Design review: a minibinder for an exportin-1/importin-beta-like domain

A phenylalanine on a target helix, approached by every helix of the starting binder, is the landmark of this site. The target is an exportin-1/importin-beta-like domain-containing protein from Galliformes, and the binder is a three-helix minibinder of 94 residues. All structures and binding outcomes here are computed, and none is measured.

Target sequence: MFLQENSQNAPLVHATLETLLRFLNWIPLGYIFETKLISTLIYKFLNVPMFRNVSLKCLTEIAGVSVSQYEEQFVTLFTLTMMQLKQVMFY

Starting binder: DDEESEEELAALKAQFKAANELLEEREERAEEDGDDESEEELRKAMVAAAEASMNVARAEIEQASDEEDDEEVEMYTNLLEFFAVLAKRVFARR

The predicted pose of the binder on its target:
């Protein structure tokens, strides 16, 4: 599947995440909150040291979006990110 | 500036662990009860967890800087920014 190819191209994945970071302010909110983008950042990319910093920056920008329409998704963002970061903070 | 950094870091990590355990408990209660009181307790737990996380991140930045570990400094700096934004967002009232 396409995910196997993406893991072989770590520099390409990192560049894609940097591009996502630059365009987050232009992306319609539905593509951010109504897709698997947030869960992919948290579960797939945040756990990989190479992608962690750029993924944190993306999640930081998403957390800064001040629209009440997606408040439930914000709570999900917070709790899932905390669960994934426990390992780093316990060390 | 001579601080008891290792013992202080351990205490901060213990506070972080306690705040996260409380957060998990309050998430369950909010899901089960779904009333205004349980949601407010959840928001308080979220603020406490974010503040505890920032305290650990600040201490880790200081230790990583002393060890000249630039990669760790960058990671914890990004974590500090993330939790600062989250805490600010969570302070917003209903």

Substitutions always refer to the binder. Each design is built on the running best and compared with it.

Per the model, V56A weakens binding. The binder's V56, on helix 2, rests against the target's M89, and with alanine there the complex has no reliable placement. The shorter side chain probably leaves the methionine poorly covered. Valine stays.

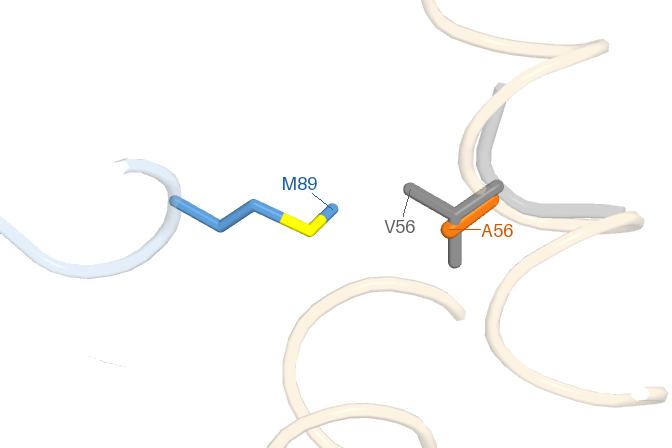
V56A beside target M89, with the old side chain gray, the new one orange and the target's residues blue. Each close-up shows one of several predicted models, with close polar atoms joined by dashes; the discussion ignores those that don't recur across predictions.

I'd call R89L a predicted loss. On helix 3, the arginine hydrogen-bonds to the backbone of target A63 and V65, forms a salt bridge with E71 and lies against F74. Leucine can make none of the polar interactions, which may be why its pose is uncertain. Arginine is kept.

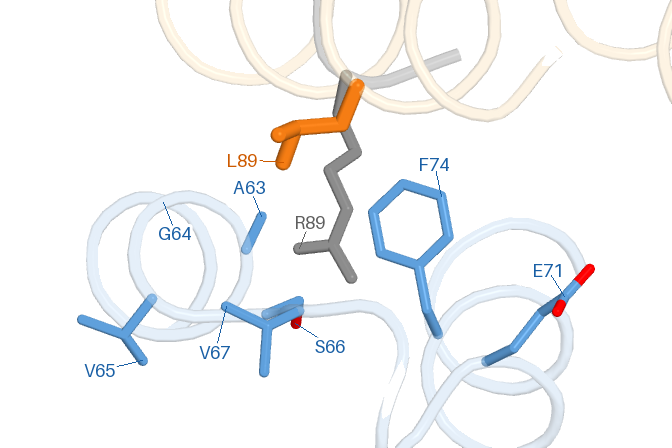
R89L with target A63, V65, E71 and F74.

After F82L, the binder is expected to hold the target more tightly. The helix 3 phenylalanine touches target L59, T60 and T81. Leucine keeps L59 and T60, and binder N20 gains a hydrogen bond to the backbone of target M82. A smaller hydrophobic group may let the helices settle together more comfortably. This becomes the running best.

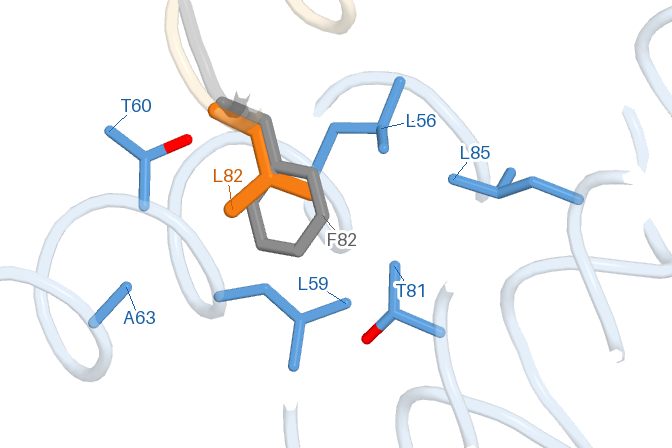
F82L among target L59, T60 and T81.

F16V/N20W/L82S brings a large predicted loss and is discarded. It shrinks the helix 1 side chain lying on target M82, K86 and F90, replaces N20's hydrogen-bonding amide with a bulky ring, and puts a small polar group where leucine meets target L59 and T60. No dependable pose emerges, and the blame cannot be divided.

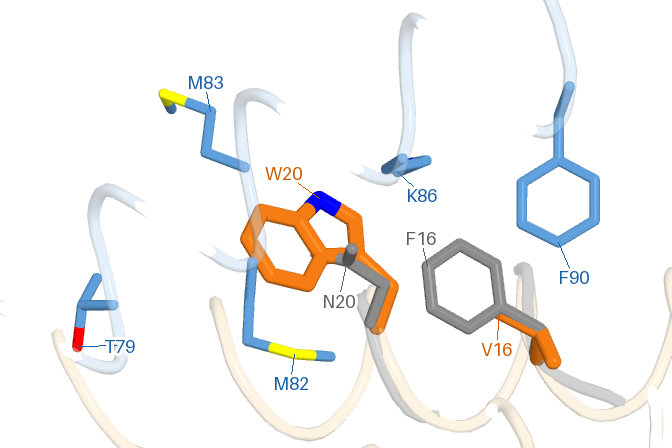
N20W and F16V near target M82, K86 and F90.

Once L79R/L86E is made, the modelled grip is far looser. On helix 3, L79 contacts target L85 and M89, while L86 contacts target A63, F74 and F78. The variant cannot be placed with confidence. Burying charge on these nonpolar surfaces is the likely cost, though neither substitution is tested alone. Both leucines remain.

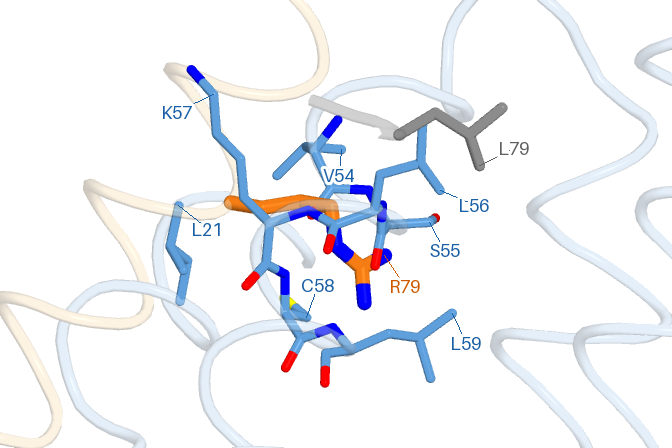
L79R laid onto the earlier design's pose, near target S55, L56 and K57.

Introduced into the running best, N20D/L79I tightens predicted binding. Aspartate trades the backbone hydrogen bond to target M82 for a salt bridge with target K86. Isoleucine keeps target L85 and reaches L56 in place of M89. Binder M75 also picks up target V88, and binder R89 bonds to the backbone of V67. Either substitution could be responsible, and both are carried forward.

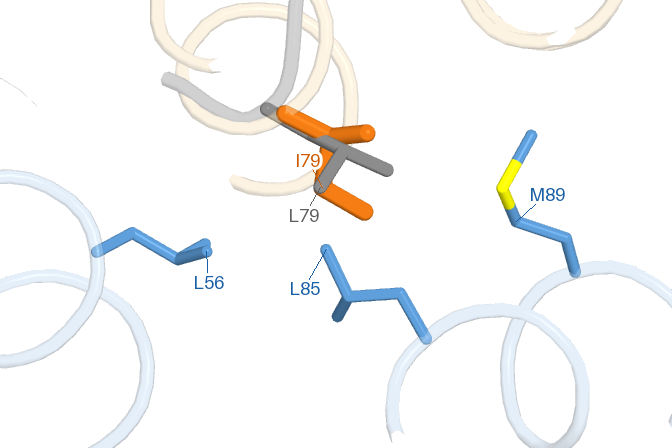
L79I with target L56, L85 and M89.

With E24R, computed binding moves neither up nor down. This is surprising, because a salt bridge from helix 1 to target K86 becomes a meeting of like charges. Binder D20 may be partner enough for the lysine, or new contacts with target F74, F78 and T79 elsewhere may compensate. Glutamate is retained.

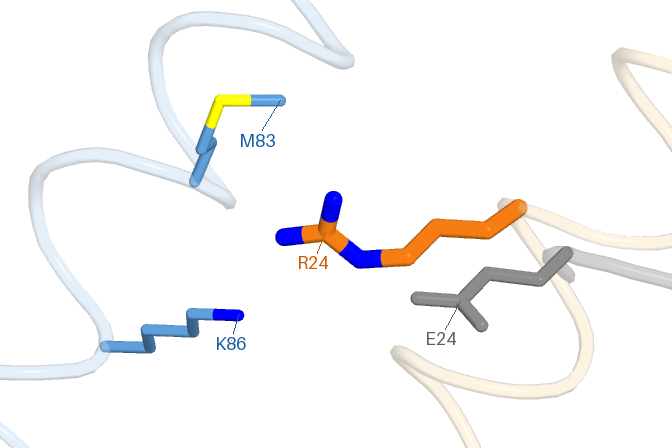
E24R near target M83 and K86.

A50E, by my reading of the prediction, is a step down. The helix 2 alanine sits against target F78. Glutamate touches both F78 and M82, but binder F16 loses M82 and binder E27 loses a hydrogen bond to T79. The extra reach probably does not pay for pressing a carboxylate against nonpolar side chains. Alanine stays.

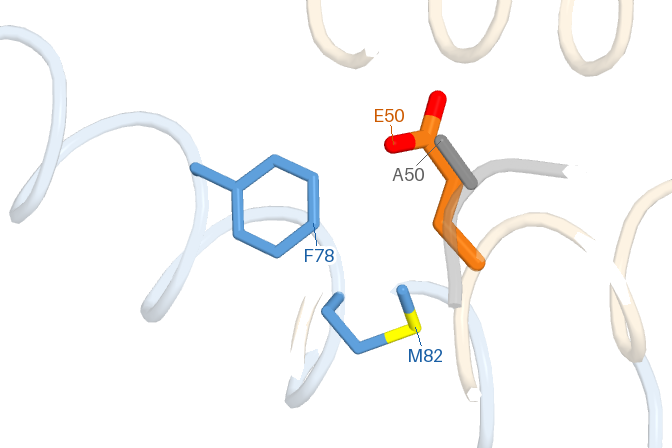
A50E beside target F78 and M82.

L23S leaves the binder with a looser predicted hold. Leucine on helix 1 covers target F78 and M82, whereas serine makes no lasting contact, and the bond from binder E27 to T79 again disappears. This patch seems to need a hydrophobic side chain long enough to reach it, so leucine is kept.

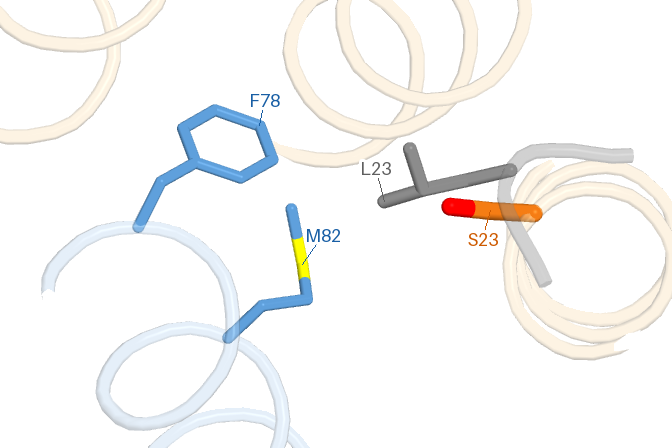
L23S with target F78 and M82.

L82W/F83Q/R93H costs a great deal of predicted binding and is dropped. All three sit on helix 3, where L82 meets target L59, T60 and T81, F83 meets target M82 and L85, and R93 pairs with target E71. The variant has no trustworthy pose. Crowding by tryptophan, lost hydrophobic cover and a lost charge pair could each contribute.

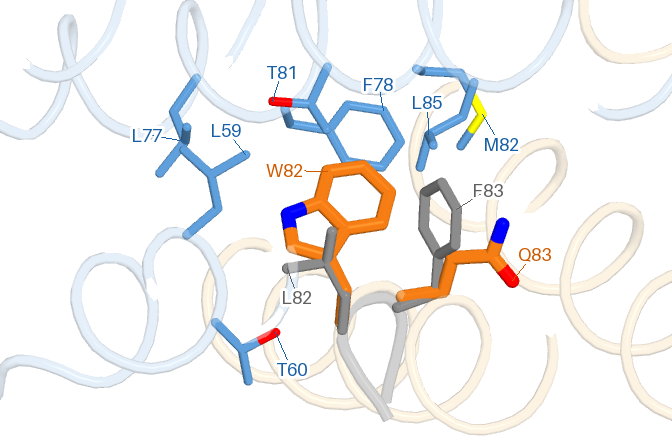
L82W and F83Q among target L59, T60, T81, M82 and L85.

With L82E alone, the binder is expected to grip far more loosely. Leucine fills the space by target L59, T60 and T81, and with glutamate the docking becomes uncertain. The two are similar in size, so the likely penalty is stripping water from a charge. Leucine remains.

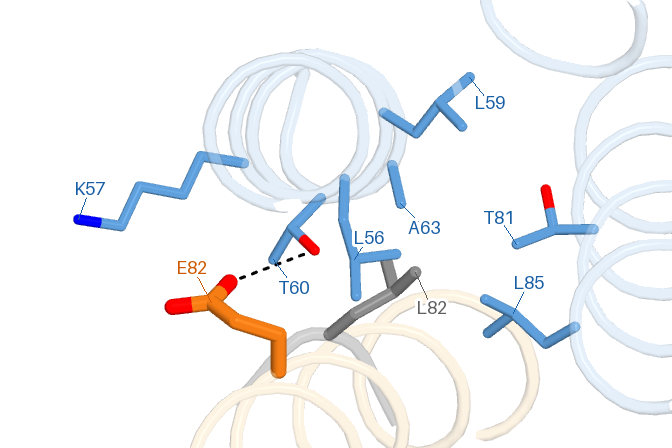
L82E near target L59, T60 and T81.

L86V roughly preserves modelled binding. Leucine here touches target A63 and F78, while valine touches F74 and F78, and neighboring binder F83 gains F78. The position appears to tolerate a smaller side chain that is still hydrophobic. The running best is unchanged.

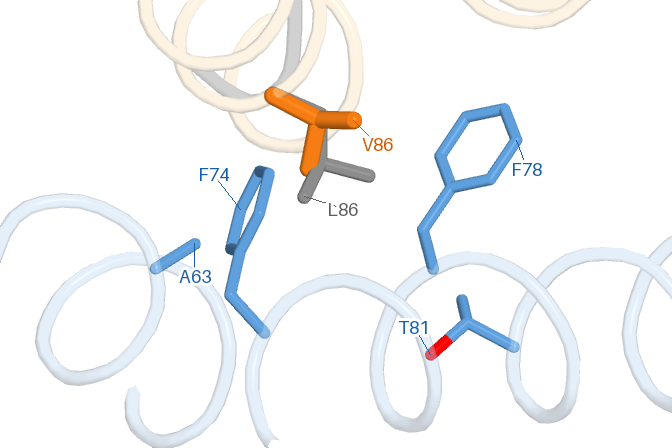
L86V with target A63, F74 and F78.

According to the model, F16L moves binding upward. Phenylalanine on helix 1 spans target M82, K86 and F90, while leucine settles on M89 and F90. Binder D20 now touches target F90, A49 reaches F78, and Y76 hydrogen-bonds to the backbone of target V88. Removing the ring may allow a better fit across the interface. The substitution is adopted.

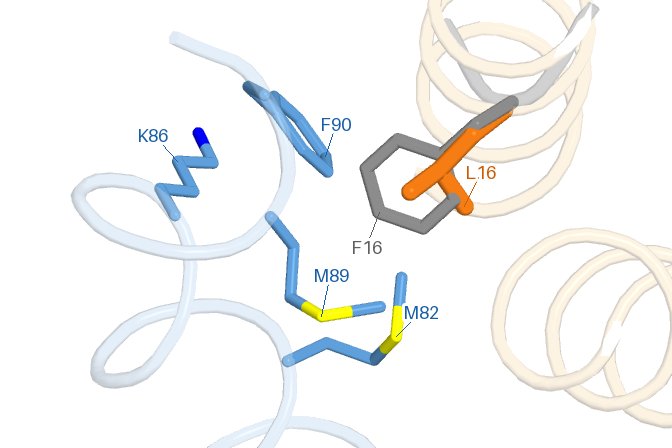
F16L among target M82, K86, M89 and F90.

I'd count E27Y as a computed setback. The helix 1 glutamate lies against target T79, and tyrosine goes to V75 instead. Meanwhile binder Y76 loses target M89 and binder R89 loses its bond to V67. These distant losses suggest that the ring nudges the whole binder out of position. Glutamate stays.

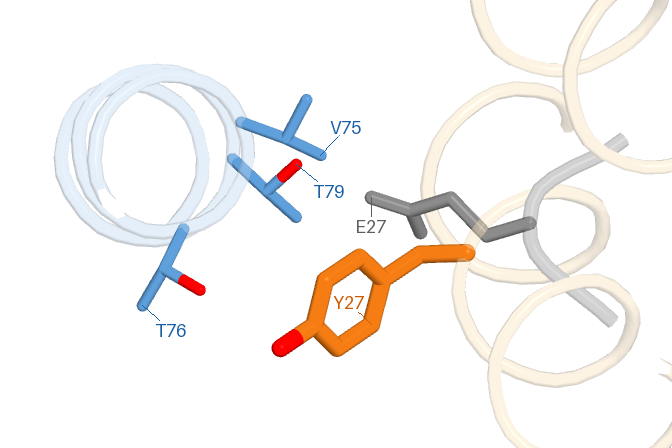
E27Y near target V75, T76 and T79.

After L23E/E27D/M75N, the predicted hold is much weaker. Binder positions 23 and 27 let go of target F78 and T79. On helix 3, asparagine exchanges methionine's packing against target R52 and V88 for a hydrogen bond to N53. The withdrawal from F78 echoes L23S, but the separate effects are unknown. None is kept.

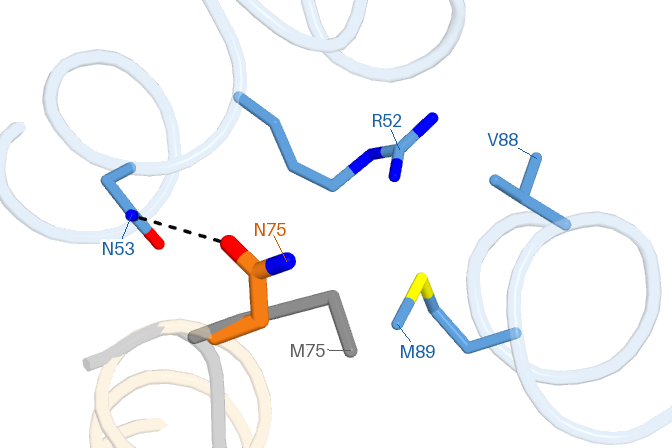
M75N with target R52, N53 and V88.

M54I/A57S/V90F yields a predicted gain, and all three enter the running best. On helix 2, position 54 has no persistent target contact and position 57 only grazes target M89, before and after. On helix 3, V90 makes no stable contact at this stage, whereas phenylalanine nestles against target F74, V75 and F78. That ring is the most plausible source of the gain, though no design isolates it.

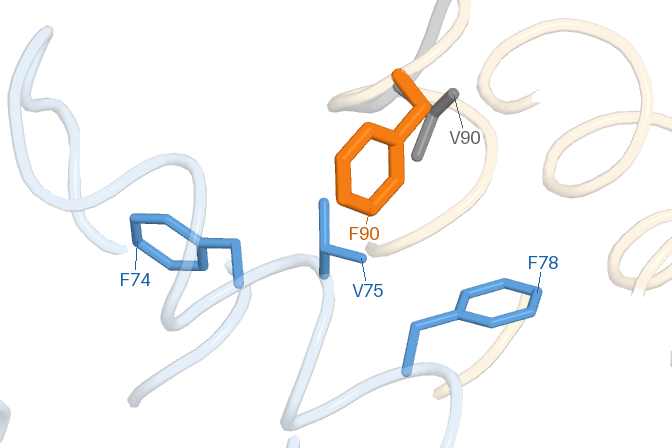
V90F against target F74, V75 and F78.

Once L42F is made, the binder is expected to grip about as tightly as before. The helix 2 leucine only brushes target V75, and phenylalanine makes fuller contact. Binder D20 gains target M82 while E27 loses T79, so the small changes may cancel. Leucine is retained.

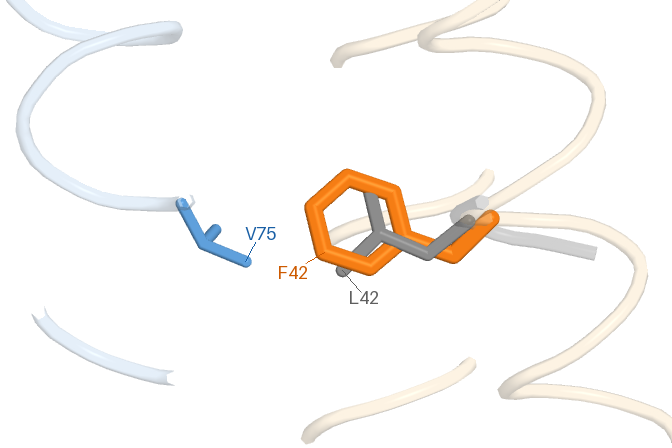
L42F beside target V75.

The best design overall carries F16L/N20D/M54I/A57S/L79I/F82L/V90F. It is predicted to bind far better than the start, and its modelled interface is confident.

Final binder: DDEESEEELAALKAQLKAADELLEEREERAEEDGDDESEEELRKAMVAAAEASINVSRAEIEQASDEEDDEEVEMYTNILELFAVLAKRFFARR

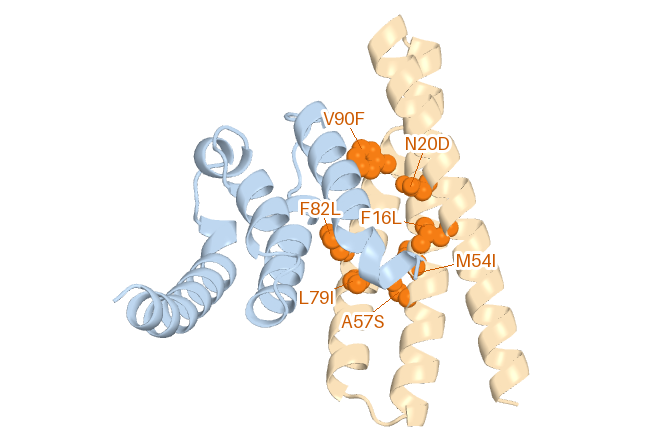
The whole final complex, with the target pale blue, the binder pale orange and the side chains that differ from the start as orange spheres.

The predictions favor well-fitted hydrophobic cover over the target's helical face, supplied mainly by helix 3. At binder position 82, facing target L59 and T60, leucine does better than phenylalanine, and glutamate does far worse. Around target F78 they favor binder L23, a small A50, leucine or valine at 86, and probably an aromatic ring at 90, with binder F83 bridging to target M82 and L85. Toward target L85, M89 and F90, the preferred set is binder L16, V56 and I79, the last supported only together with D20.

Polar groups are favored where they have partners. Binder R89 reaches the target backbone at A63 and V65 and is worth keeping. Binder D20 pairs with target K86, and binder R43 and R93 with target E71, although the neutral result at position 24 shows that a salt bridge can be dispensable. The predictions argue against putting charge on the nonpolar face, trimming binder L23 or V56, and placing tyrosine at 27. Extra bulk at the rim, as at position 42, can add contact without adding predicted affinity.